# Nanobody variants against human PHLDB1

This site on PHLDB1 (pleckstrin homology-like domain family B member 1) posed a mixed chemical problem. A strand and a neighbouring helix presented hydrophobic side chains among charged ones, so a binder had to cover nonpolar surface while replacing the water it stripped from polar groups.

Target sequence: SKVCRGYLVKMGGKIKSWKKRWFVFDRLKRTLSYYVDKHETKLKGVIYFQAIEEVYYDHLRSAAKKRFFRFTMVTESPNPALTFCVKTHDRLYYMVAPSAEAMRIWMDVIVTGAE

Starting nanobody (VHH): EVQLVESGGGLVQPGGSLRLSCAASGFDFDVYWMSWVRQAPGKGLEWIGRIFSYGSTNYNPSLKSLVTISRDNSKNTLYLQMNSLRAEDTATYYCARDVRFIRNYKTGETTQYMDVWGQGTTVTVSS

This is the structural model for those sequences.
């Protein structure tokens, strides 16, 4: 309950492609960090709880935009039904969970951390 | 078709208790956060609280002592337990699918966004 670890697929920051990252949610440090892999030796980024502005389900946005809004996506999510978004002041993170159960867990812990 | 249907409303005496139900269909209920909202006659919408997928809850501070939100994911049903009801609790009560957590990082205030709403169930607290 203090720490949640696992792989999520996320859209890259500089290069816009989907990348598998090892995420670590840490309630004591108040961070959501992500690494190249589960060995946690190469940190790729940190999302501070206080920086989180929004958490939301993405599948409705993607489908609705294609139907009602014209927009250009460089790369579509490999699994829109399991995609959720975390918005910070600086960036919009798109994350794809490996399962519906994982999605439920990650969305719940991230929001409770941000509150 | 995504649907939410509230039930359990009616007339209740002051000091009484009431449990409202919300039956969900047409979507994967256990993936989604859910909220209860009420609207007293002639007033605006008042958010009651949110329940997360695994059952933790987040309440409107002014109502926290009066309400308990729960869910049964195996039955696709959301519940609102209300106790010690007063005349000011007279309202139409709505369940809603809650799809966006928003926090104003300057003030710390949160807001909610619900994309699917039920038709509501009316609770009247009266002698």
């Amino acid at each position: 309950s203090k720490v949640c670890r696992g792989y999520l697929v996320k859209m890259g920051g500089k290069i816009k492609s989907w990348k598998k990252r090892w995420f670590v949610f840490d309630r004591l440090k108040r961070t959501l960090s992500y690494y190249v892999d589960k060995h946690e030796t190469k940190l790729k980024g940190v999302i501070y709880f206080q920086a989180i502005e929004e958490v939301y389900y993405d599948h409705l946005r993607s489908a609705a935009k294609k139907r009602f809004f014209r927009f250009t996506m460089v790369t579509e999510s490999p699994n829109p039904a399991l995609t959720f978004c975390v918005k910070t002041h600086d960036r919009l993170y798109y994350m794809v969970a490996p399962s519906a159960e994982a999605m439920r867990i990650w969305m719940d812990v991230i929001v409770t951390g941000a509150e | 078709e995504v649907q939410l249907v509230e039930s359990g409303g009616g007339l209740v005496q002051p000091g009484g208790s009431l449990r409202l139900s919300c039956a969900a269909s047409g979507f994967d209920f256990d993936v989604y956060w859910m909220s209860w909202v009420r609207q007293a006659p002639g007033k605006g919408l008042e958010w009651i609280g949110r329940i997360f997928s695994y059952g933790s809850t987040n309440y409107n501070p002014s109502l926290k002592s009066l309400v308990t939100i729960s869910r049964d994911n195996s039955k696709n049903t959301l519940y609102l337990q209300m106790n010690s009801l007063r005349a000011e609790d007279t309202a139409t009560y709505y369940c809603a699918r809650d799809v966006r957590f928003i926090r104003n990082y300057k003030t710390g205030e949160t807001t909610q966004y619900m994309d699917v709403w039920g038709q509501g169930t009316t609770v009247t607290v009266s002698s």

All structures and binding outcomes here were predicted by computer, and none was measured. Numbering is sequential along each chain and follows no antibody scheme. Each variant was compared with its parent sequence, the best design up to that point.

## 1. Y32Q/S56Q

Binder Y32, in CDR1, lay against target Y57 and H59 and hydrogen-bonded to H59, while S56, in CDR2, only grazed target T112. In the presence of Y32Q/S56Q, predicted binding appeared essentially unaffected, and the parent sequence was kept.

Q32 retained the Y57 contact but lost H59, and Q56 remained marginal. Elsewhere, salt bridges to target R104 and E115 and a backbone bond to Y57 disappeared, while contacts with target L60, R61 and M103 formed. These changes may have offset one another.

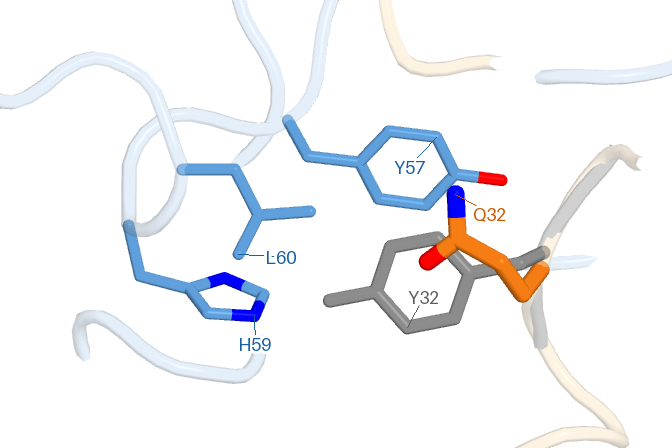
Y32Q is shown with the old side chain in gray, the new one in orange, and target Y57, H59 and L60 in blue. Throughout, dashed lines are the polar contacts of just the one model drawn; the text follows the consensus of the predictions, so the two can differ.

## 2. I102W/R103N

In CDR3, I102 touched target E54. Binder R103 hydrogen-bonded to the backbone of target F49, Q50, I52 and A114, and paired its own backbone with E53. I102W/R103N was flagged as possibly neutral for predicted affinity and was not carried forward.

W102 still touched E54, whereas N103 kept only the E53 pairing. The arginine's side-chain bonds therefore seemed dispensable, although the tryptophan or new contacts with target L60 could have masked a cost.

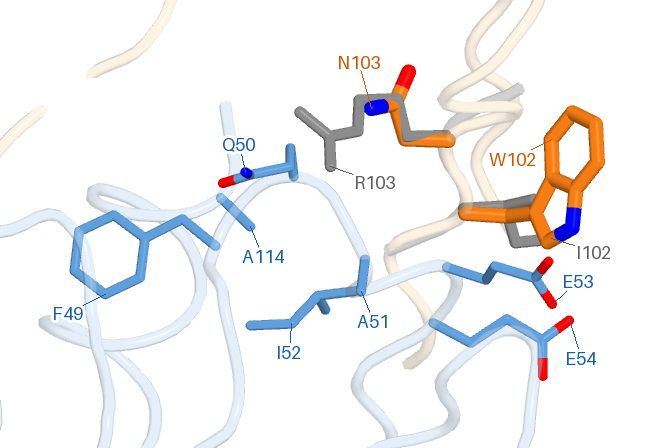
I102W/R103N is shown with target F49, Q50, A51, I52, E53, E54 and A114.

## 3. R103K/Y105P

This variant replaced the same CDR3 arginine, which reached the target backbone, along with binder Y105, which rested on target E53. With R103K/Y105P, the nanobody was predicted to bind more tightly, and it became the parent sequence.

K103 kept the bonds to the E53 and A114 backbones, and P105 hardly reached E53. The sparser contacts did not explain the gain. Proline might have stiffened the loop, but neither mutation could be credited alone.

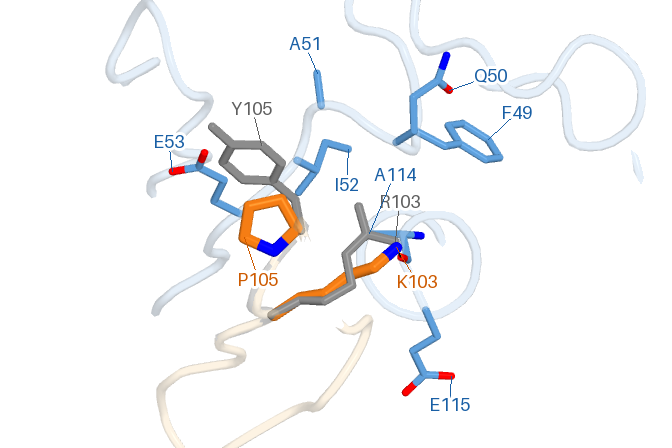
R103K/Y105P is shown with target F49, Q50, A51, I52, E53, A114 and E115.

## 4. S56T

Binder S56 sat at the rim of the interface, just brushing target T112. In the presence of S56T, modelled binding appeared diminished, so serine stayed.

T56 made no persistent target contact, and nearby binder S53 lost its backbone hydrogen bond to target D108. The branched side chain may have shifted CDR2 and so weakened a contact elsewhere in the loop.

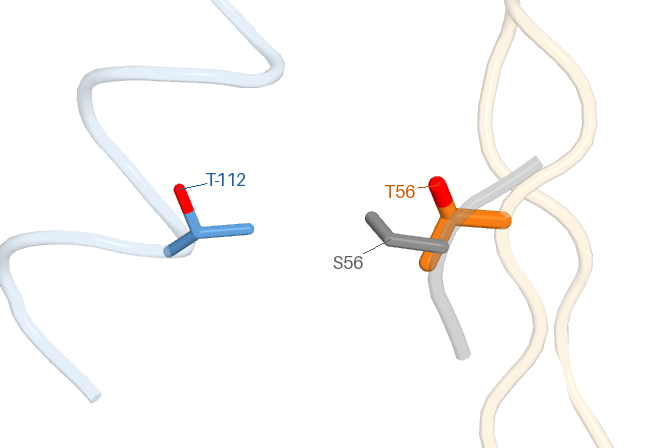
S56T is shown beside target T112.

## 5. R100K

R100, in CDR3, formed a salt bridge with target E54 and leaned on Y56. R100K was flagged for a possible gain in predicted affinity and joined the parent sequence.

K100 preserved both interactions and also packed against E54. Lysine's slimmer tip perhaps fitted the target strand more closely while supplying the same charge.

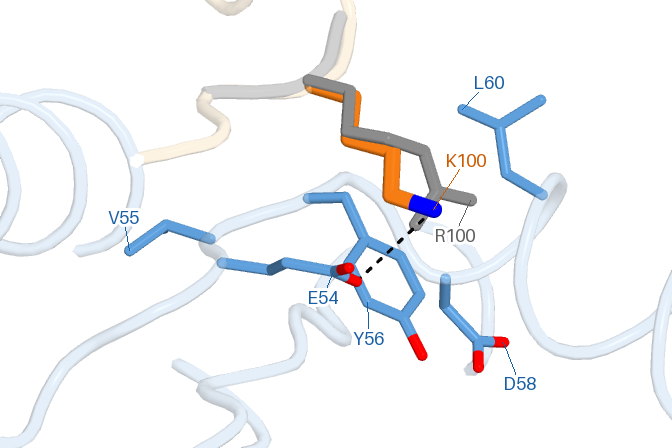
R100K is shown with target E54, V55, Y56, D58 and L60.

## 6. S53E

S53, in CDR2, sat against R104 on the target helix and bonded through its backbone to target D108. With S53E, the nanobody was predicted to bind far more loosely, and the mutation was dropped.

No reliable bound arrangement emerged, so new contacts could not be assigned. A longer, negatively charged side chain probably fitted poorly so close to the D108 carboxylate.

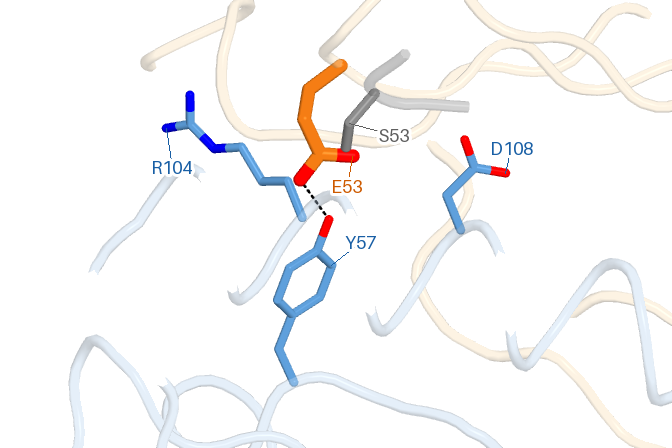
S53E is shown with target Y57, R104 and D108.

## 7. W33V

W33, in CDR1, spanned the target's strand and helix, touching V55, Y57, M107 and V111. Its side chain hydrogen-bonded to target D108 and its backbone to Y57. In the presence of W33V, computed binding appeared greatly diminished, and tryptophan was retained.

The variant could not be placed on the target with confidence. Valine presumably left much of the hydrophobic patch uncovered, and it had no equivalent of the indole NH to offer D108.

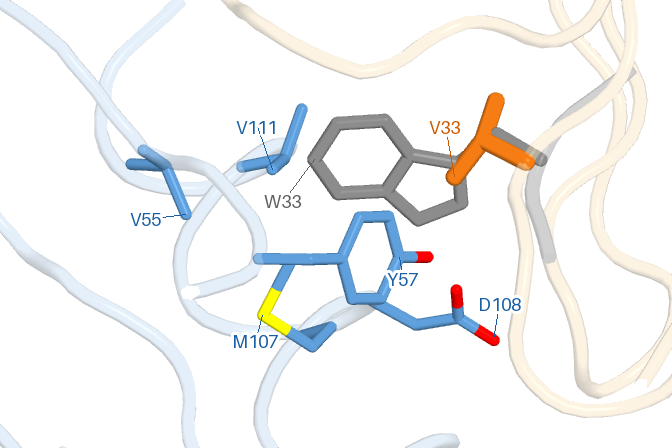
W33V is shown with target V55, Y57, M107, D108 and V111.

## 8. S53D

Binder S53, still against target R104 and bonded to D108, was next changed to aspartate. S53D was flagged for a possible large loss of predicted affinity, and the parent sequence stood.

Again there was no trustworthy complex to inspect. Shortening the acid had not rescued it, which suggested that negative charge near D108 was itself unfavorable, despite the neighbouring R104.

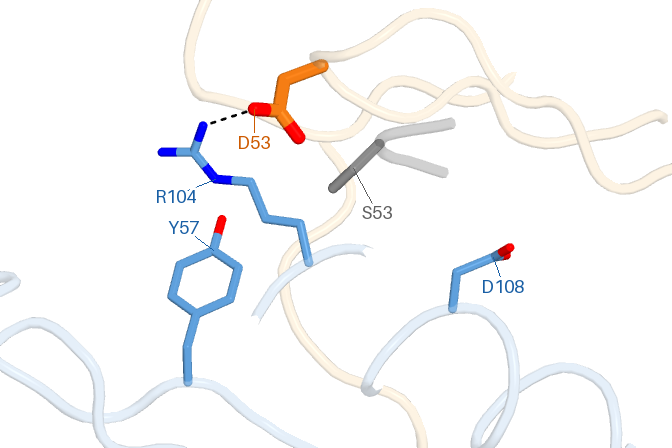
S53D is shown with target Y57, R104 and D108.

## 9. S53T

This mutation kept the hydroxyl of binder S53 and added a methyl group beside target R104 and D108. With S53T, the nanobody was predicted to bind far more tightly, and it became the parent sequence.

T53 packed against both residues, and its hydroxyl hydrogen-bonded to the D108 side chain and the R104 backbone. Its own backbone bonded to both, and binder D30 gained a backbone bond to R104. The methyl group likely filled a small space and oriented the hydroxyl without adding charge.

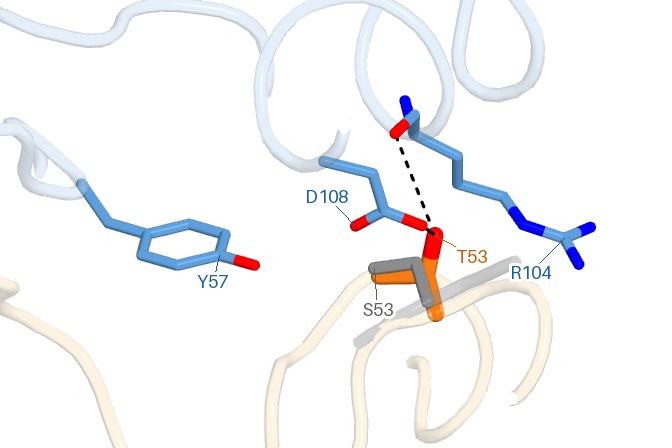
S53T is shown with target Y57, R104 and D108.

## 10. T53Y

Binder T53, with its hydrogen-bond network to target R104 and D108, was replaced by tyrosine. In the presence of T53Y, predicted binding appeared sharply diminished, so threonine stayed.

Y53 reached target M107 and still touched R104 and D108, but of its hydrogen bonds only the backbone one to D108 survived. Binder V31 lost its bond to target Y57, and Y32 lost its packing there. The bulky ring probably displaced CDR1, at a cost that new contacts with target E115 and R104 did not repay.

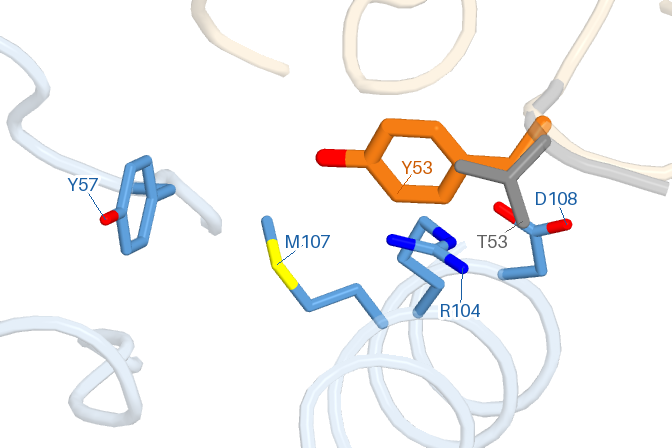
T53Y is shown with target Y57, R104, M107 and D108.

## 11. V31L

V31, in CDR1, touched target R104 and bonded through its backbone to Y57. V31L was flagged for a possible gain in computed affinity and was carried forward.

L31 kept the backbone bond, while its side chain now lay on target A100 and M103. Leucine's extra reach apparently brought it to a less polar part of the helix.

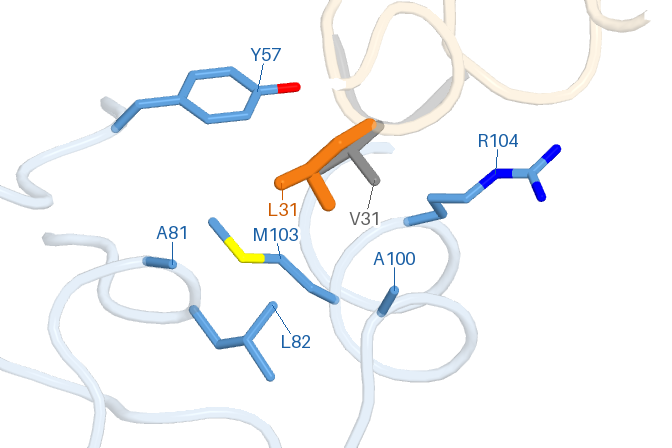
V31L is shown with target Y57, A81, L82, A100, M103 and R104.

## 12. Y32F

Binder Y32 packed against target Y57 and H59, with a hydrogen bond to H59. With Y32F, the nanobody was expected to bind much like the parent sequence, which was kept.

F32 maintained the packing without the hydrogen bond, and binder D30 gained a salt bridge to target R104. Together with the earlier glutamine variant, this suggested that the bond to H59 contributed little.

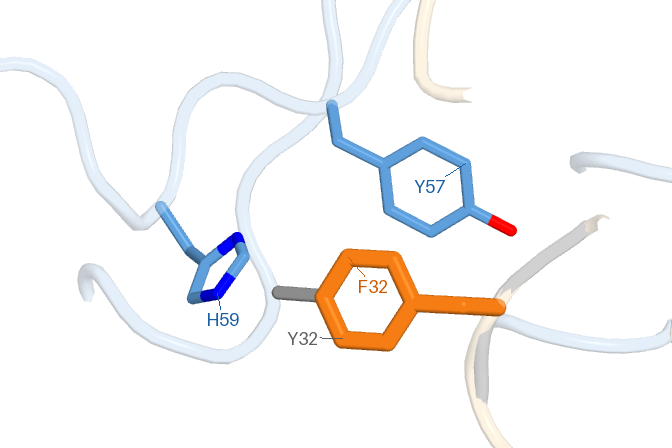
Y32F is shown with target Y57 and H59.

## 13. K103R

Binder K103, bonded to the backbones of target E53 and A114, was returned to arginine. In the presence of K103R, modelled binding appeared largely unaffected, and lysine remained.

R103 added bonds to the backbones of target Q50 and I52, and CDR3 picked up contacts with target L60. Meanwhile, binder Y32 lost its bond to target H59, and T53 its backbone bond to target R104. The tie hinted that Y105P had driven the gain in variant 3, although proline was never tested alone.

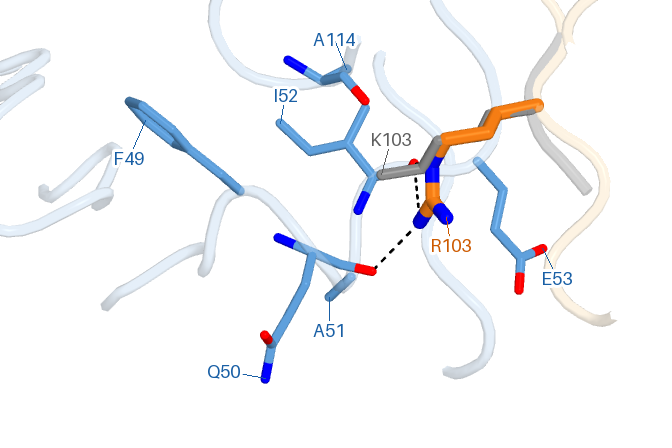
K103R is shown with target F49, Q50, A51, I52, E53 and A114.

## 14. F52N

F52, in CDR2, covered D108 and V111 on the target helix. F52N was flagged for a possible large loss of predicted affinity and was not adopted.

N52 touched only D108. Binder T53, Y54 and N58 also lost hydrogen bonds to target R104, D108 and E115, respectively. The phenyl ring probably both buried V111 and braced CDR2 against the helix.

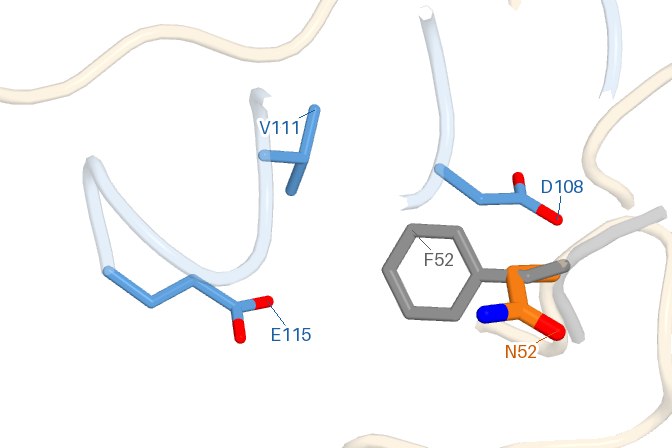
F52N is shown with target D108, V111 and E115.

## The best design and what the target favored

The best design was variant 11, which carried V31L/S53T/R100K/R103K/Y105P. It was predicted to bind far better than the start, with a confidently modelled interface.

Final sequence: EVQLVESGGGLVQPGGSLRLSCAASGFDFDLYWMSWVRQAPGKGLEWIGRIFTYGSTNYNPSLKSLVTISRDNSKNTLYLQMNSLRAEDTATYYCARDVKFIKNPKTGETTQYMDVWGQGTTVTVSS

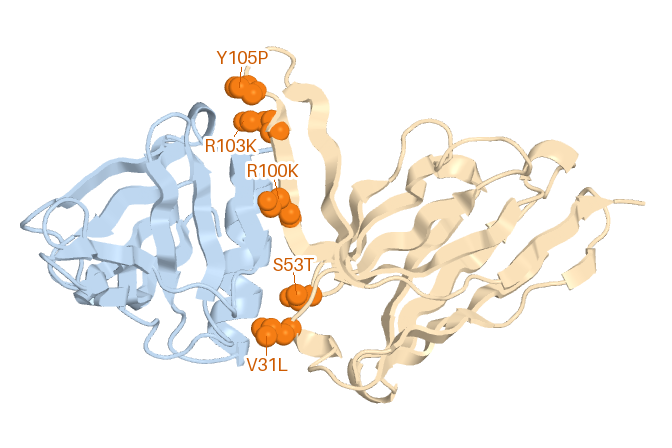
The final complex is shown with the target in pale blue, the binder in pale orange, and side chains that differ from the start as orange spheres.

The predictions favored a binder that held the strand and helix together. Large aromatics at binder W33 and F52 covered the surface around target V111, and leucine at binder position 31 extended the packing to target A100 and M103. CDR3 paired its backbone with target E53, V55 and Y57, with lysine preferred at binder position 100 opposite target E54. Binder F101 also bridged strand and helix, but was never varied.

At binder position 53, the predictions favored a small, neutral side chain with a hydroxyl, and threonine did best. Position 32 accepted tyrosine or phenylalanine, and position 103 accepted lysine or arginine alongside P105. The predictions argued against acids or a bulky ring at binder position 53, against smaller replacements for W33 or F52, and against threonine at position 56.